The starting design was a nanobody set against a DUF4357 domain-containing protein from Bacilli. Both chains are numbered sequentially, without an antibody numbering scheme.

Target sequence: MIVGTLGYRVFVPMVKKVEQDLSDDHSTYLYLKRKTKKSNRTVEAICERTSEGFVVLEGSCVEVIDSPVIPASLQELRKELIEANVIRNGILQEKQLFSSPSYAAAFVLGMNTNGRTDWRDKNGRTLKELEELIDE

Starting nanobody: QVQLQESGGGLVQAGGSLRLSCAASGITVSGNRLAWYRQTPGKQRERIAIITGGGDIDYVDSVKGRFTISRDDAKNTMYLQMNSLIPEDTAVYYCNLVDFSSMPFSDFWGRGTQVTVSS

Backbone model:
């Protein structure tokens, strides 16, 4: 389920240094840094985990060369955003909401991937590792 | 301690130029995401120029062709060259650095510098 919502978004990235002091906050930043083989480009992206899903933030890199195997709906979204200049020069101009971390990762990487291992918190722990550490 | 210090703001007549500097300490600019934002009273902060860690550059349409973002790795400083200034460019300008290279991953901001363009 891919939601390319452009309604209301946070335009003030006043995120200060994120320290070890993690709370039971409903939103956290997750970071992705990965070199793609197709363009040999380093994709650097930030998303915010919220109660509504995974919000890829403006300023994130987006690999514009699609793998032919990504979902058709994601290919269509990426094409639409490029044509609308929401993705410009491989950089996202407006936040995008996704229902899953794998869709968010595939969106920025242009390839199918496991978002639970691609997205990491500020300490470098994958989303998978973070979910395995939760005692409930 | 990471600090970003903007300088070079001030009052300038329309058509003039300014060069903003953002000196970083405690962190390198090389290889990191660097951006300039601006904010006018009553409006949300807007990213106007960016250099990604991989070296990709982008500008919003309102400044494209007039502003140039750059960095000098030897001086550990980012710049915004602002030419052909118009009154609509009046704002507080902030530099921003996102470190994807070392843990903890971090997002840093300067305190801002005022640019005022008179008609």
């Amino acid at each position: 389920m891919i939601v390319g919502t452009l309604g209301y978004r946070v335009f003030v990235p006043m995120v200060k240094k994120v320290e070890q002091d993690l709370s039971d906050d409903h939103s956290t930043y997750l970071y992705l840094k990965r070199k793609t083989k197709k363009s040999n480009r380093t994709v650097e992206a930030i998303c915010e985990r919220t109660s509504e899903g995974f919000v890829v933030l403006e300023g994130s890199c987006v690999e514009v060369i699609d793998s032919p195997v990504i979902p058709a709906s994601l290919q269509e979204l990426r094409k639409e955003l490029i044509e609308a200049n929401v993705i410009r020069n491989g950089i996202l101009q407006e936040k995008q909401l996704f229902s899953s971390p794998s869709y968010a990762a595939a969106f920025v990487l242009g390839m199918n991937t496991n978002g639970r291992t691609d997205w990491r918190d500020k300490n470098g722990r994958t989303l998978k590792e973070l979910e395995e550490l939760i005692d409930e | 301690q990471v600090q970003l210090q903007e300088s070079g703001g001030g009052l300038v007549q329309a058509g003039g130029s300014l060069r903003l500097s953002c000196a970083a300490s405690g962190i390198t600019v090389s290889g990191n995401r660097l951006a300039w934002y601006r904010q006018t009273p009553g409006k949300q902060r807007e990213r106007i120029a960016i250099i990604t860690g991989g070296g990709d550059i982008d500008y919003v349409d309102s400044v494209k062709g007039r502003f140039t973002i750059s960095r000098d790795d030897a001086k550990n400083t980012m710049y915004l060259q602002m030419n052909s200034l118009i009154p609509e460019d009046t704002a507080v300008y902030y530099c921003n650095l996102v470190d994807f290279s070392s843990m903890p991953f971090s997002d840093f901001w300067g305190r801002g510098t005022q640019v005022t363009v008179s008609s």

The nanobody sat across a patch of strands and the surrounding loops. In CDR3, Phe100 lay on the target's strands, while Met103, Pro104 and Phe105 reached its Asp121–Gly124 loop. In CDR2, Ile50 and Thr52 flanked the target's Ile91, and Asp56 and Asp58 paired with its Arg41 and Arg88. From the framework, Tyr37 and Arg47 held the target's Glu58.

All structures and effects described here are unverified predictions from a model, not measurements. Each trial made one or two swaps in the template, meaning the best design up to that point, and was compared with it.

## Trial 1: position 101

The swap p.Ser101Glu replaced a CDR3 serine that hydrogen-bonded to the target's Lys33. It was predicted to strengthen binding. Glu101 formed a salt bridge with Lys33, and that attraction probably outweighed having the target's negative Glu44 nearby. This variant became the template.

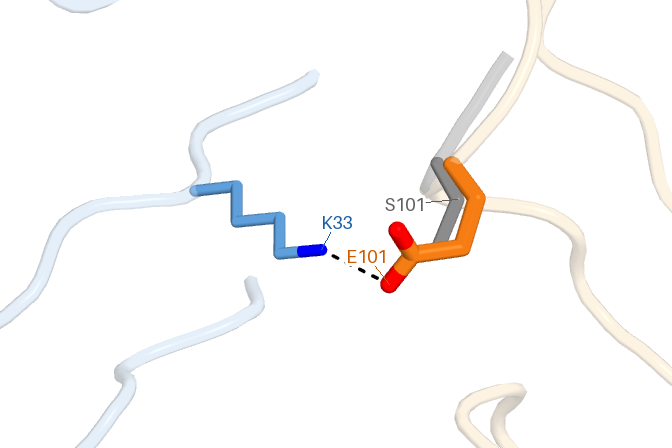
The swap p.Ser101Glu beside target Lys33, with the old side chain gray, the new one orange and the target's residues blue. Each close-up shows one of several predicted models, with close polar atoms joined by dashes; the description keeps to bonds found in a majority of the models.

## Trial 2: positions 58 and 101

In p.Asp58Asn+p.Glu101Ser, CDR2 gave up an aspartate that formed a salt bridge with the target's Arg88 and hydrogen bonds with Asn89 and Gln93, and CDR3 gave up its Lys33 partner. The predicted consequence was much weaker binding. The model could not place the nanobody reliably. Since the starting design had docked with Ser101, the likelier cause was Asn58, which resembles aspartate in shape but lacks its charge.

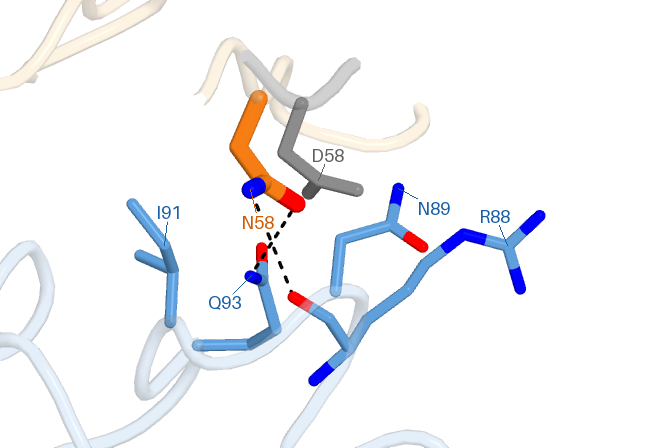
The swap p.Asp58Asn with target Arg88, Asn89, Ile91 and Gln93.

## Trial 3: position 50

The swap p.Ile50Met changed a CDR2 residue resting against the target's Gly59 and Ile91. Its computed effect on binding was strongly unfavorable. Methionine touched the same residues, but its neighbors shifted. Thr52 left Ile91, while Asp58 moved against it and lost its packing on Arg88 and its hydrogen bond to Asn89. The longer, unbranched side chain may have crowded a closely fitted site.

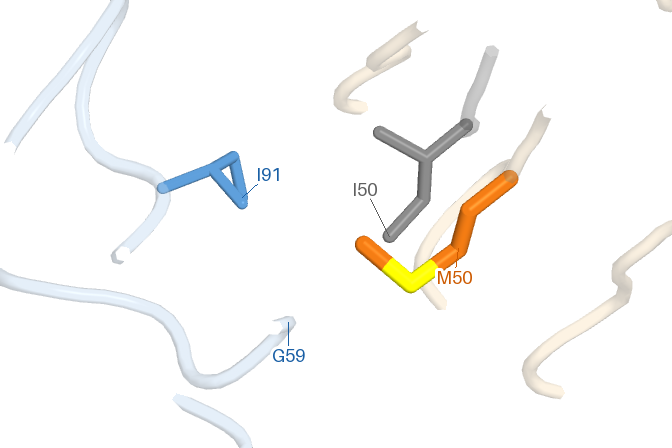
The swap p.Ile50Met with target Gly59 and Ile91.

## Trial 4: positions 58 and 100

The pair p.Asp58Thr+p.Phe100Leu replaced the partner of the target's Arg88 and the CDR3 ring that covered its Tyr31, Lys33, Glu44, Ala45 and Ile46. It was predicted to weaken binding severely, and no dependable pose emerged. Threonine lacks the charge, and leucine lacks the broad, flat face that suits a strand surface. Either loss could have been responsible.

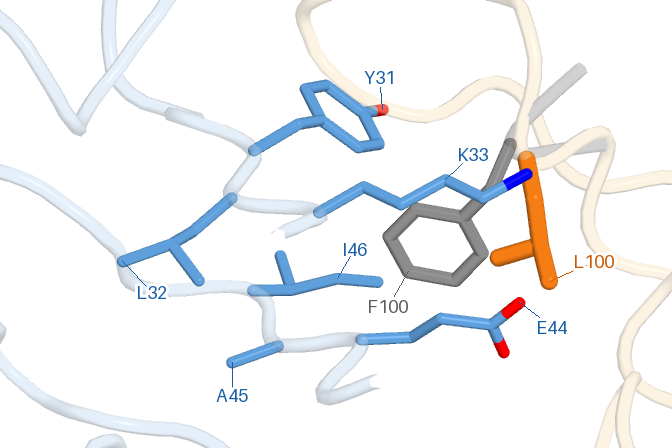
The swap p.Phe100Leu, laid onto the earlier design's pose, with target Tyr31, Lys33, Glu44, Ala45 and Ile46.

## Trial 5: positions 53 and 56

With p.Gly53Lys+p.Asp56Glu, both swaps fell in CDR2. Gly53 had made a backbone hydrogen bond to the target's Glu44, and Asp56 a salt bridge to Arg41. The modelled consequence was greatly weakened binding. Glu56 kept the bridge, whereas Lys53 only leaned on Glu44, without the backbone bond. Adding a side chain there probably disturbed a close approach that glycine allowed.

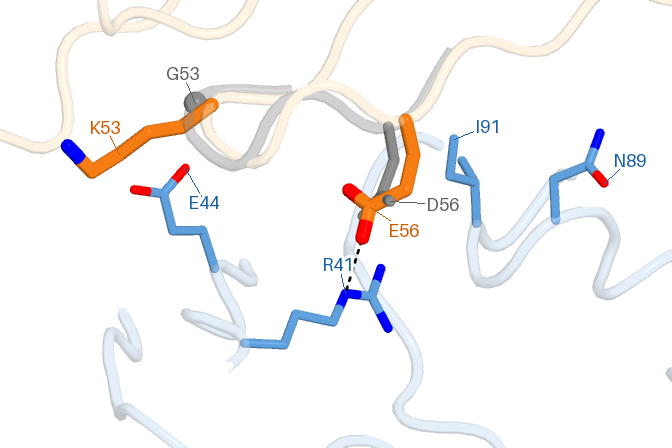
The swaps p.Gly53Lys+p.Asp56Glu with target Arg41, Glu44, Asn89 and Ile91.

## Trial 6: positions 58 and 59

The swaps p.Asp58Asn+p.Tyr59Ala altered two CDR2 neighbors that held the target's Arg88, one by charge and the other by a backbone hydrogen bond. The expected effect on binding was highly unfavorable, and the nanobody's placement became uncertain. Alanine can make the same backbone bond, so the lost charge was again suspect, although the tyrosine ring may also have supported the fold.

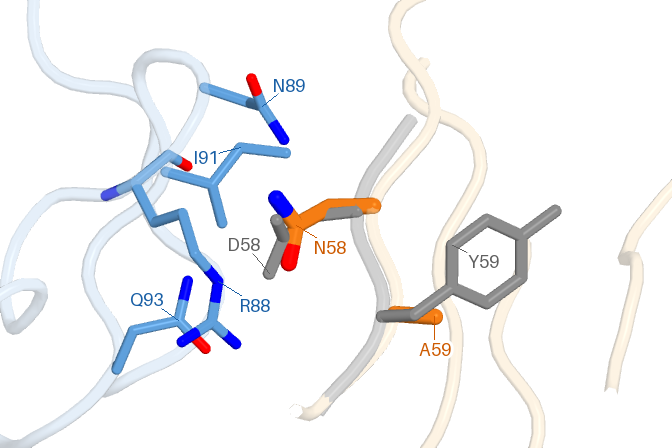
The swaps p.Asp58Asn+p.Tyr59Ala, laid onto the earlier design's pose, with target Arg88, Asn89, Ile91 and Gln93.

## Trial 7: positions 100 and 105

In p.Phe100Arg+p.Phe105Pro, both CDR3 rings touching the target's Tyr31 were exchanged. Phe105 had also lain against Lys122 and hydrogen-bonded to it, backbone to backbone. The pair was predicted to weaken binding drastically, leaving no credible arrangement of the complex. Arginine would bring positive charge near the target's Lys33, and proline has no backbone NH to donate, so both could have contributed.

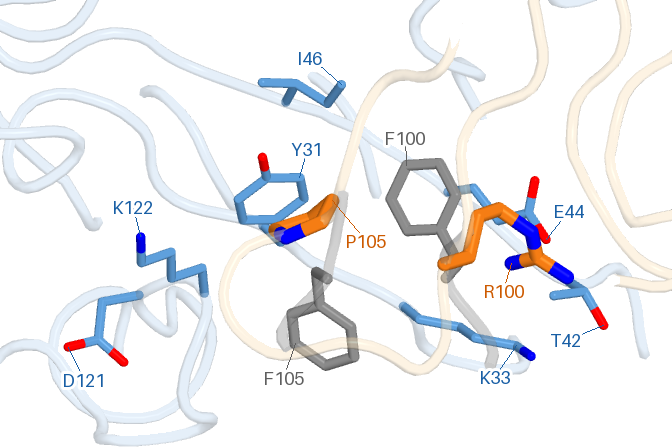
The swaps p.Phe100Arg+p.Phe105Pro, laid onto the earlier design's pose, with target Tyr31, Lys33, Glu44, Ile46 and Lys122.

## Trial 8: positions 58 and 100

The pair p.Asp58Asn+p.Phe100Gln put neutral amides in place of the charge facing the target's Arg88 and the ring lying on its strands. The computed consequence was far weaker binding, with no trustworthy pose. Glutamine probably suited the nonpolar surface around the target's Ile46 poorly, but its effect could not be separated from that of Asn58.

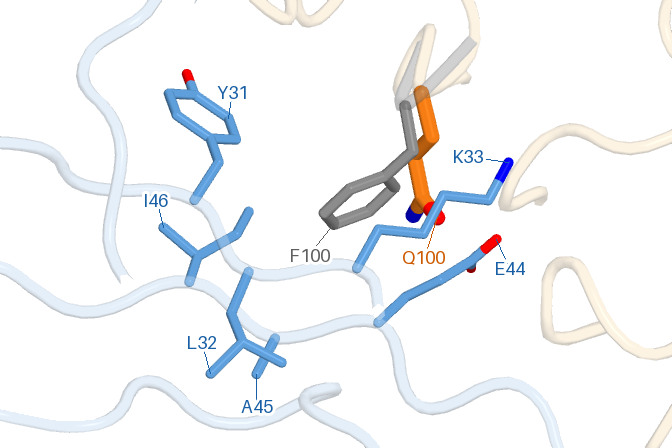
The swap p.Phe100Gln, laid onto the earlier design's pose, with target Tyr31, Lys33, Glu44, Ala45 and Ile46.

## Trial 9: positions 56 and 103

The swaps p.Asp56Glu+p.Met103Pro changed the partner of the target's Arg41 and a CDR3 methionine lying against its Asn123 and Gly124. The predicted effect on binding was favorable. Both new residues kept those contacts, although packing was lost between Ile50 and target Ile91, Asp58 and target Asn89, and Pro104 and target Lys122.

The contacts did not explain the gain. Proline may have stiffened CDR3 in a useful shape, but neither swap was tested alone. Both entered the template, and the tolerance of Glu56 here pointed further toward Lys53 as the problem in trial 5.

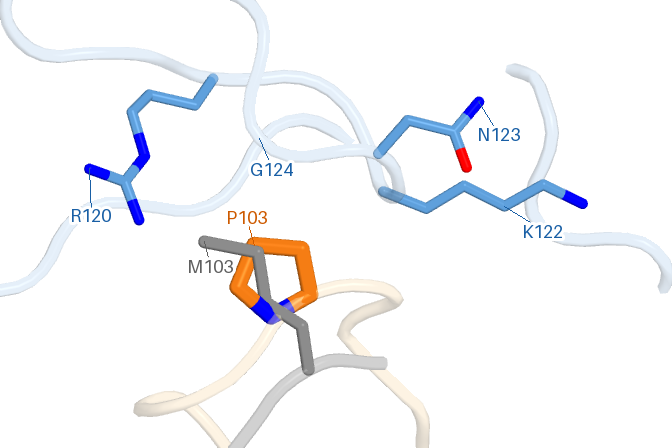
The swap p.Met103Pro with target Arg120, Lys122, Asn123 and Gly124.

## Trial 10: positions 101 and 108

In p.Glu101Ser+p.Phe108Ser, the glutamate paired with the target's Lys33 reverted to serine, and a CDR3 phenylalanine with no lasting target contact was replaced. Together they were predicted to strengthen binding, and both were carried forward.

Ser101 hydrogen-bonded to Lys33, while Ser108 stayed clear of the target. Elsewhere, the binder's Arg33 settled against target Gly59, Arg47 bonded to the backbone of target Leu92, and Asp58 regained its packing on Asn89. The binder's Asp61 lost a salt bridge to Arg88. Removing the ring at 108 might have let CDR3 sit differently, but that swap was not isolated.

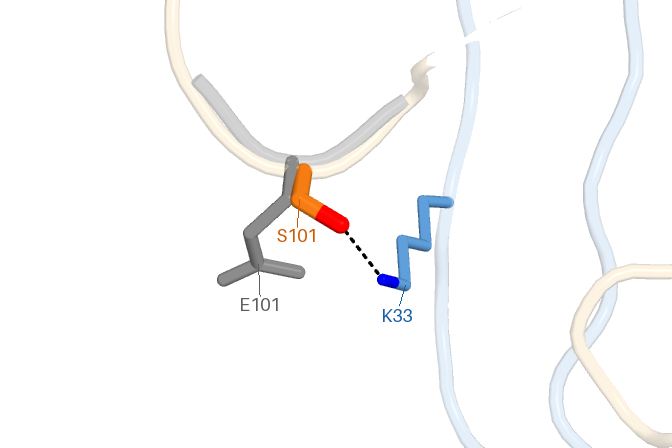
The swap p.Glu101Ser with target Lys33.

## Trial 11: position 31

The swap p.Gly31Asn added a side chain in CDR1, where glycine had only grazed the target's Glu44. The modelled consequence was roughly preserved binding, so the template stood. Asparagine also just brushed Glu44, presumably too peripheral to matter. The hydrogen bond from Ser101 to target Lys33 disappeared at no evident cost.

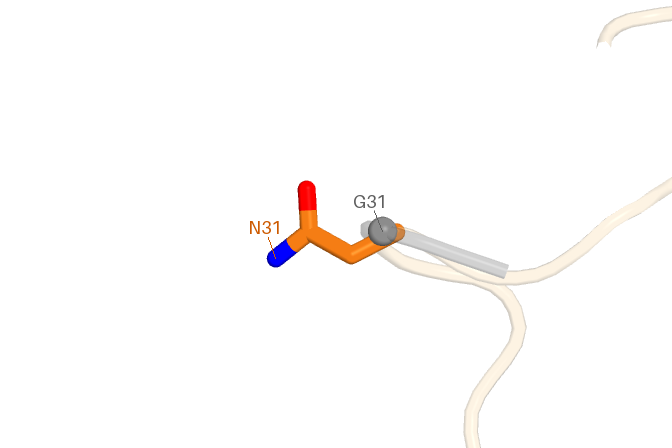
The swap p.Gly31Asn, with no target residue close enough to be drawn.

## Trial 12: position 100

The swap p.Phe100Tyr added a hydroxyl to the ring covering the target's strands from Tyr31 to Ile46. Its expected effect on binding was unfavorable. Tyrosine touched the same residues, and the binder's Val98 came against Ile46. However, the binder's Arg33 lost its packing and hydrogen bond to target Gly59, and Ser101 let go of Lys33. The hydroxyl gained no hydrogen bond to the target and may have nudged the loops aside.

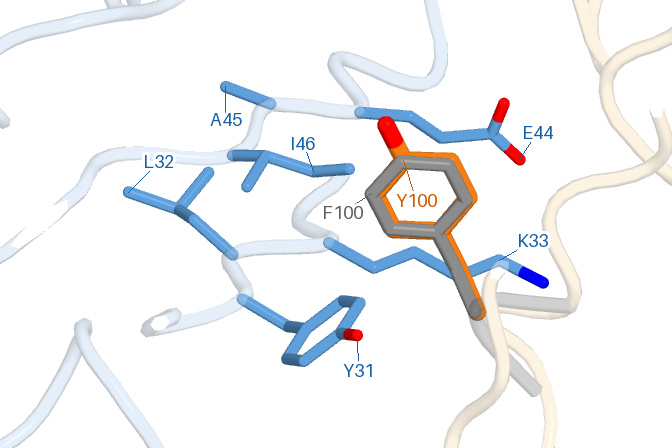
The swap p.Phe100Tyr with target Tyr31, Lys33, Glu44, Ala45 and Ile46.

## Trial 13: position 32

The swap p.Asn32Ala shortened a CDR1 residue that made no consistent contact with the target. It was predicted to leave binding about the same and was not kept. Alanine also stayed out of the interface, which probably explains the tolerance. The binder's Val98 gained packing on target Ile46, while Ser101 lost its bond to Lys33.

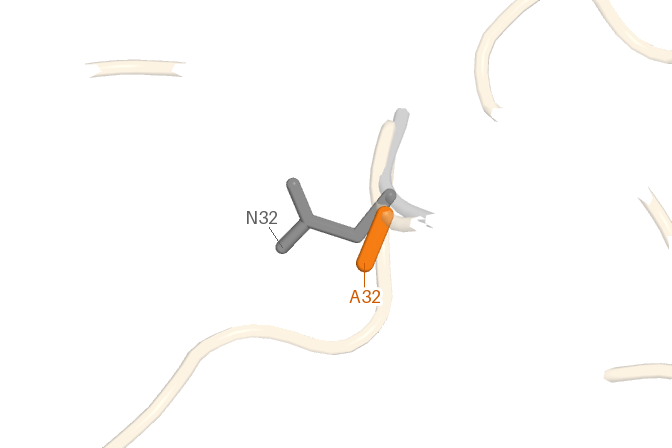
The swap p.Asn32Ala, with no target residue near enough to show.

## Trial 14: positions 31 and 101

The pair p.Gly31Asn+p.Ser101Glu changed the glycine skimming the target's Glu44 and the serine bonded to its Lys33. The computed consequence was essentially preserved binding, and the template remained. Asn31 hardly reached Glu44, and Glu101 restored the salt bridge. Because Asn31 alone had been neutral, glutamate seemed to offer no advantage in this background, unlike in trial 1. That hinted that Ser108 had supplied the gain in trial 10.

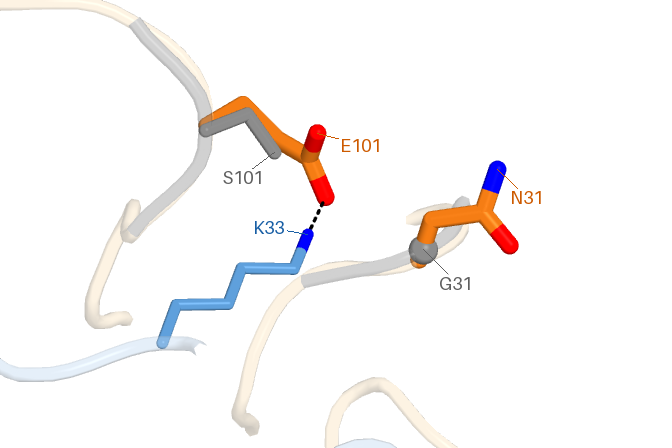
The swaps p.Gly31Asn+p.Ser101Glu with target Lys33.

## Trial 15: positions 32 and 54

In p.Asn32Ala+p.Gly54Ser, neither original residue, one in CDR1 and one in CDR2, had touched the target steadily. The predicted effect on binding was about neutral, so neither swap was adopted. Ser54 hydrogen-bonded to the backbone of the target's Thr42, and the other changes matched those of Ala32 alone. A bond at the interface's edge probably does little more than replace one to water.

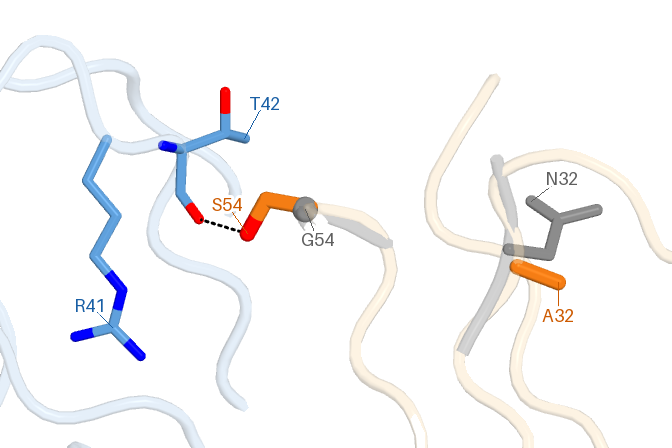
The swaps p.Asn32Ala+p.Gly54Ser with target Arg41 and Thr42.

## Trial 16: positions 31 and 54

The swaps p.Gly31Asn+p.Gly54Ser replaced one glycine at the fringe of the target's Glu44 and another without a regular contact. They were predicted to leave binding nearly unchanged and were set aside. Asn31 stayed marginal, Ser101 lost its bond to Lys33, and Ser54 merely brushed the target's Arg41 and Thr42. Its earlier hydrogen bond thus appeared easy to lose.

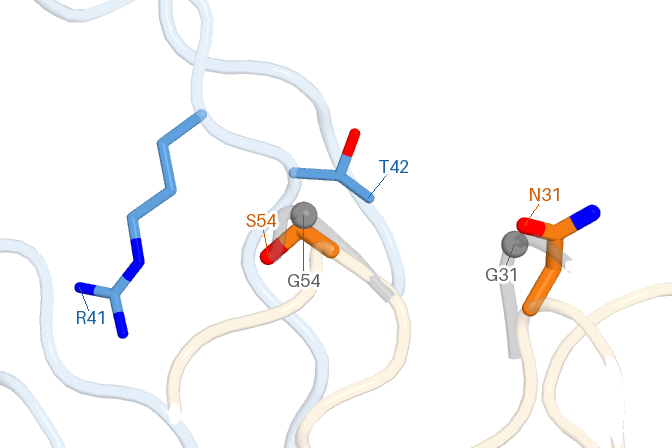
The swaps p.Gly31Asn+p.Gly54Ser with target Arg41 and Thr42.

## Trial 17: positions 53 and 105

The pair p.Gly53Asn+p.Phe105Glu replaced the glycine bonded to the target's Glu44 and the ring that now lay against its Tyr31, Arg120, Lys122 and Gly124. The expected consequence was sharply weakened binding.

Asn53 touched and hydrogen-bonded to Glu44, but Glu105 scarcely reached Lys122 and lost the backbone pairing with it. The binder's Arg33, Asp58 and Pro103 also lost packing. Despite the positive residues nearby, this site seemed to need a ring more than a negative charge, although Asn53 may have shared the blame.

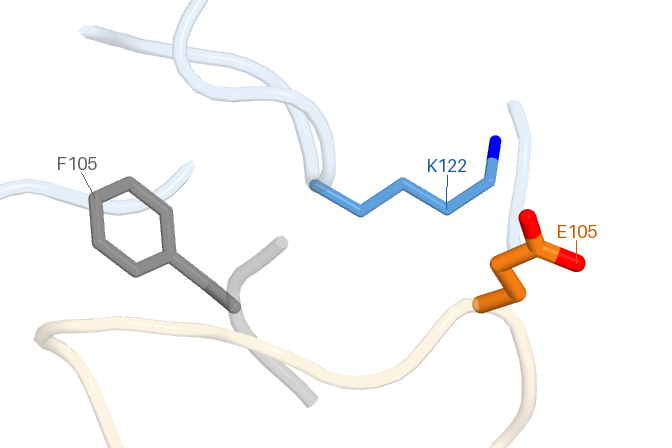
The swap p.Phe105Glu with target Lys122, the old binder laid onto the new pose.

## Trial 18: position 99

The swap p.Asp99Asn neutralized a CDR3 residue with no stable target contact. Its modelled effect on binding was close to neutral, and the template was retained. Asn99 likewise made no steady contact. Glu56 gained packing on target Arg41, while Ser101 lost its bond to Lys33 and Phe105 slipped off Gly124. Unlike at position 58, the charge had no target partner, which probably made it dispensable.

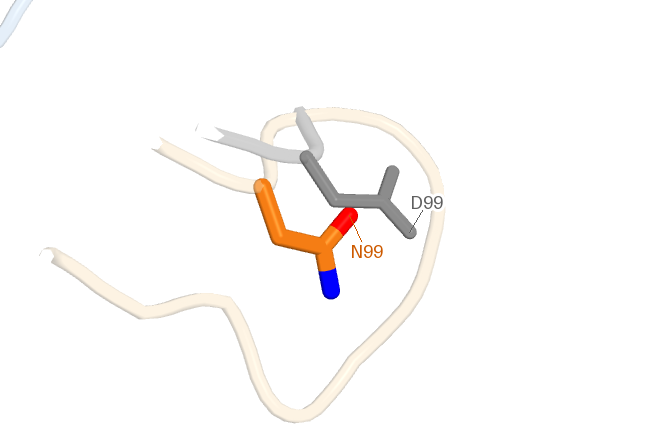
The swap p.Asp99Asn, with no target residue within drawing range.

## The resulting design

The best design came from trial 10 and differed from the start by p.Asp56Glu+p.Met103Pro+p.Phe108Ser. It was predicted to bind far better than the start, with a confidently modelled interface.

Its sequence: QVQLQESGGGLVQAGGSLRLSCAASGITVSGNRLAWYRQTPGKQRERIAIITGGGEIDYVDSVKGRFTISRDDAKNTMYLQMNSLIPEDTAVYYCNLVDFSSPPFSDSWGRGTQVTVSS

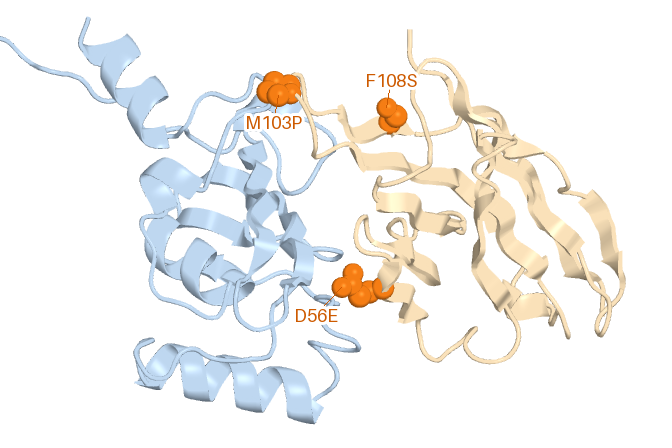
The whole final complex, with the target pale blue, the binder pale orange and the side chains that differ from the start as orange spheres.

## What the target wanted

The predictions favored aromatic packing from CDR3: Phe100 on the target's strands, where even tyrosine did worse, and Phe105 between its Tyr31 and the Lys122 loop. In CDR2 they favored a negative Asp58 facing Arg88, an acid at 56 facing Arg41, isoleucine at 50 and glycine at 53. The binder's Arg33, Tyr37 and Arg47 held the target's Glu58–Gly59 segment, but were never varied.

Pro103 and Ser108 belonged to favorable pairs, without individual proof. Position 101 accepted serine or glutamate opposite Lys33, and the swaps at 31, 32, 54 and 99 made little difference.

The predictions argued against methionine at 50 and, on evidence from paired swaps, against removing the charge at 58, adding a side chain at 53, or giving up either phenylalanine ring at 100 and 105.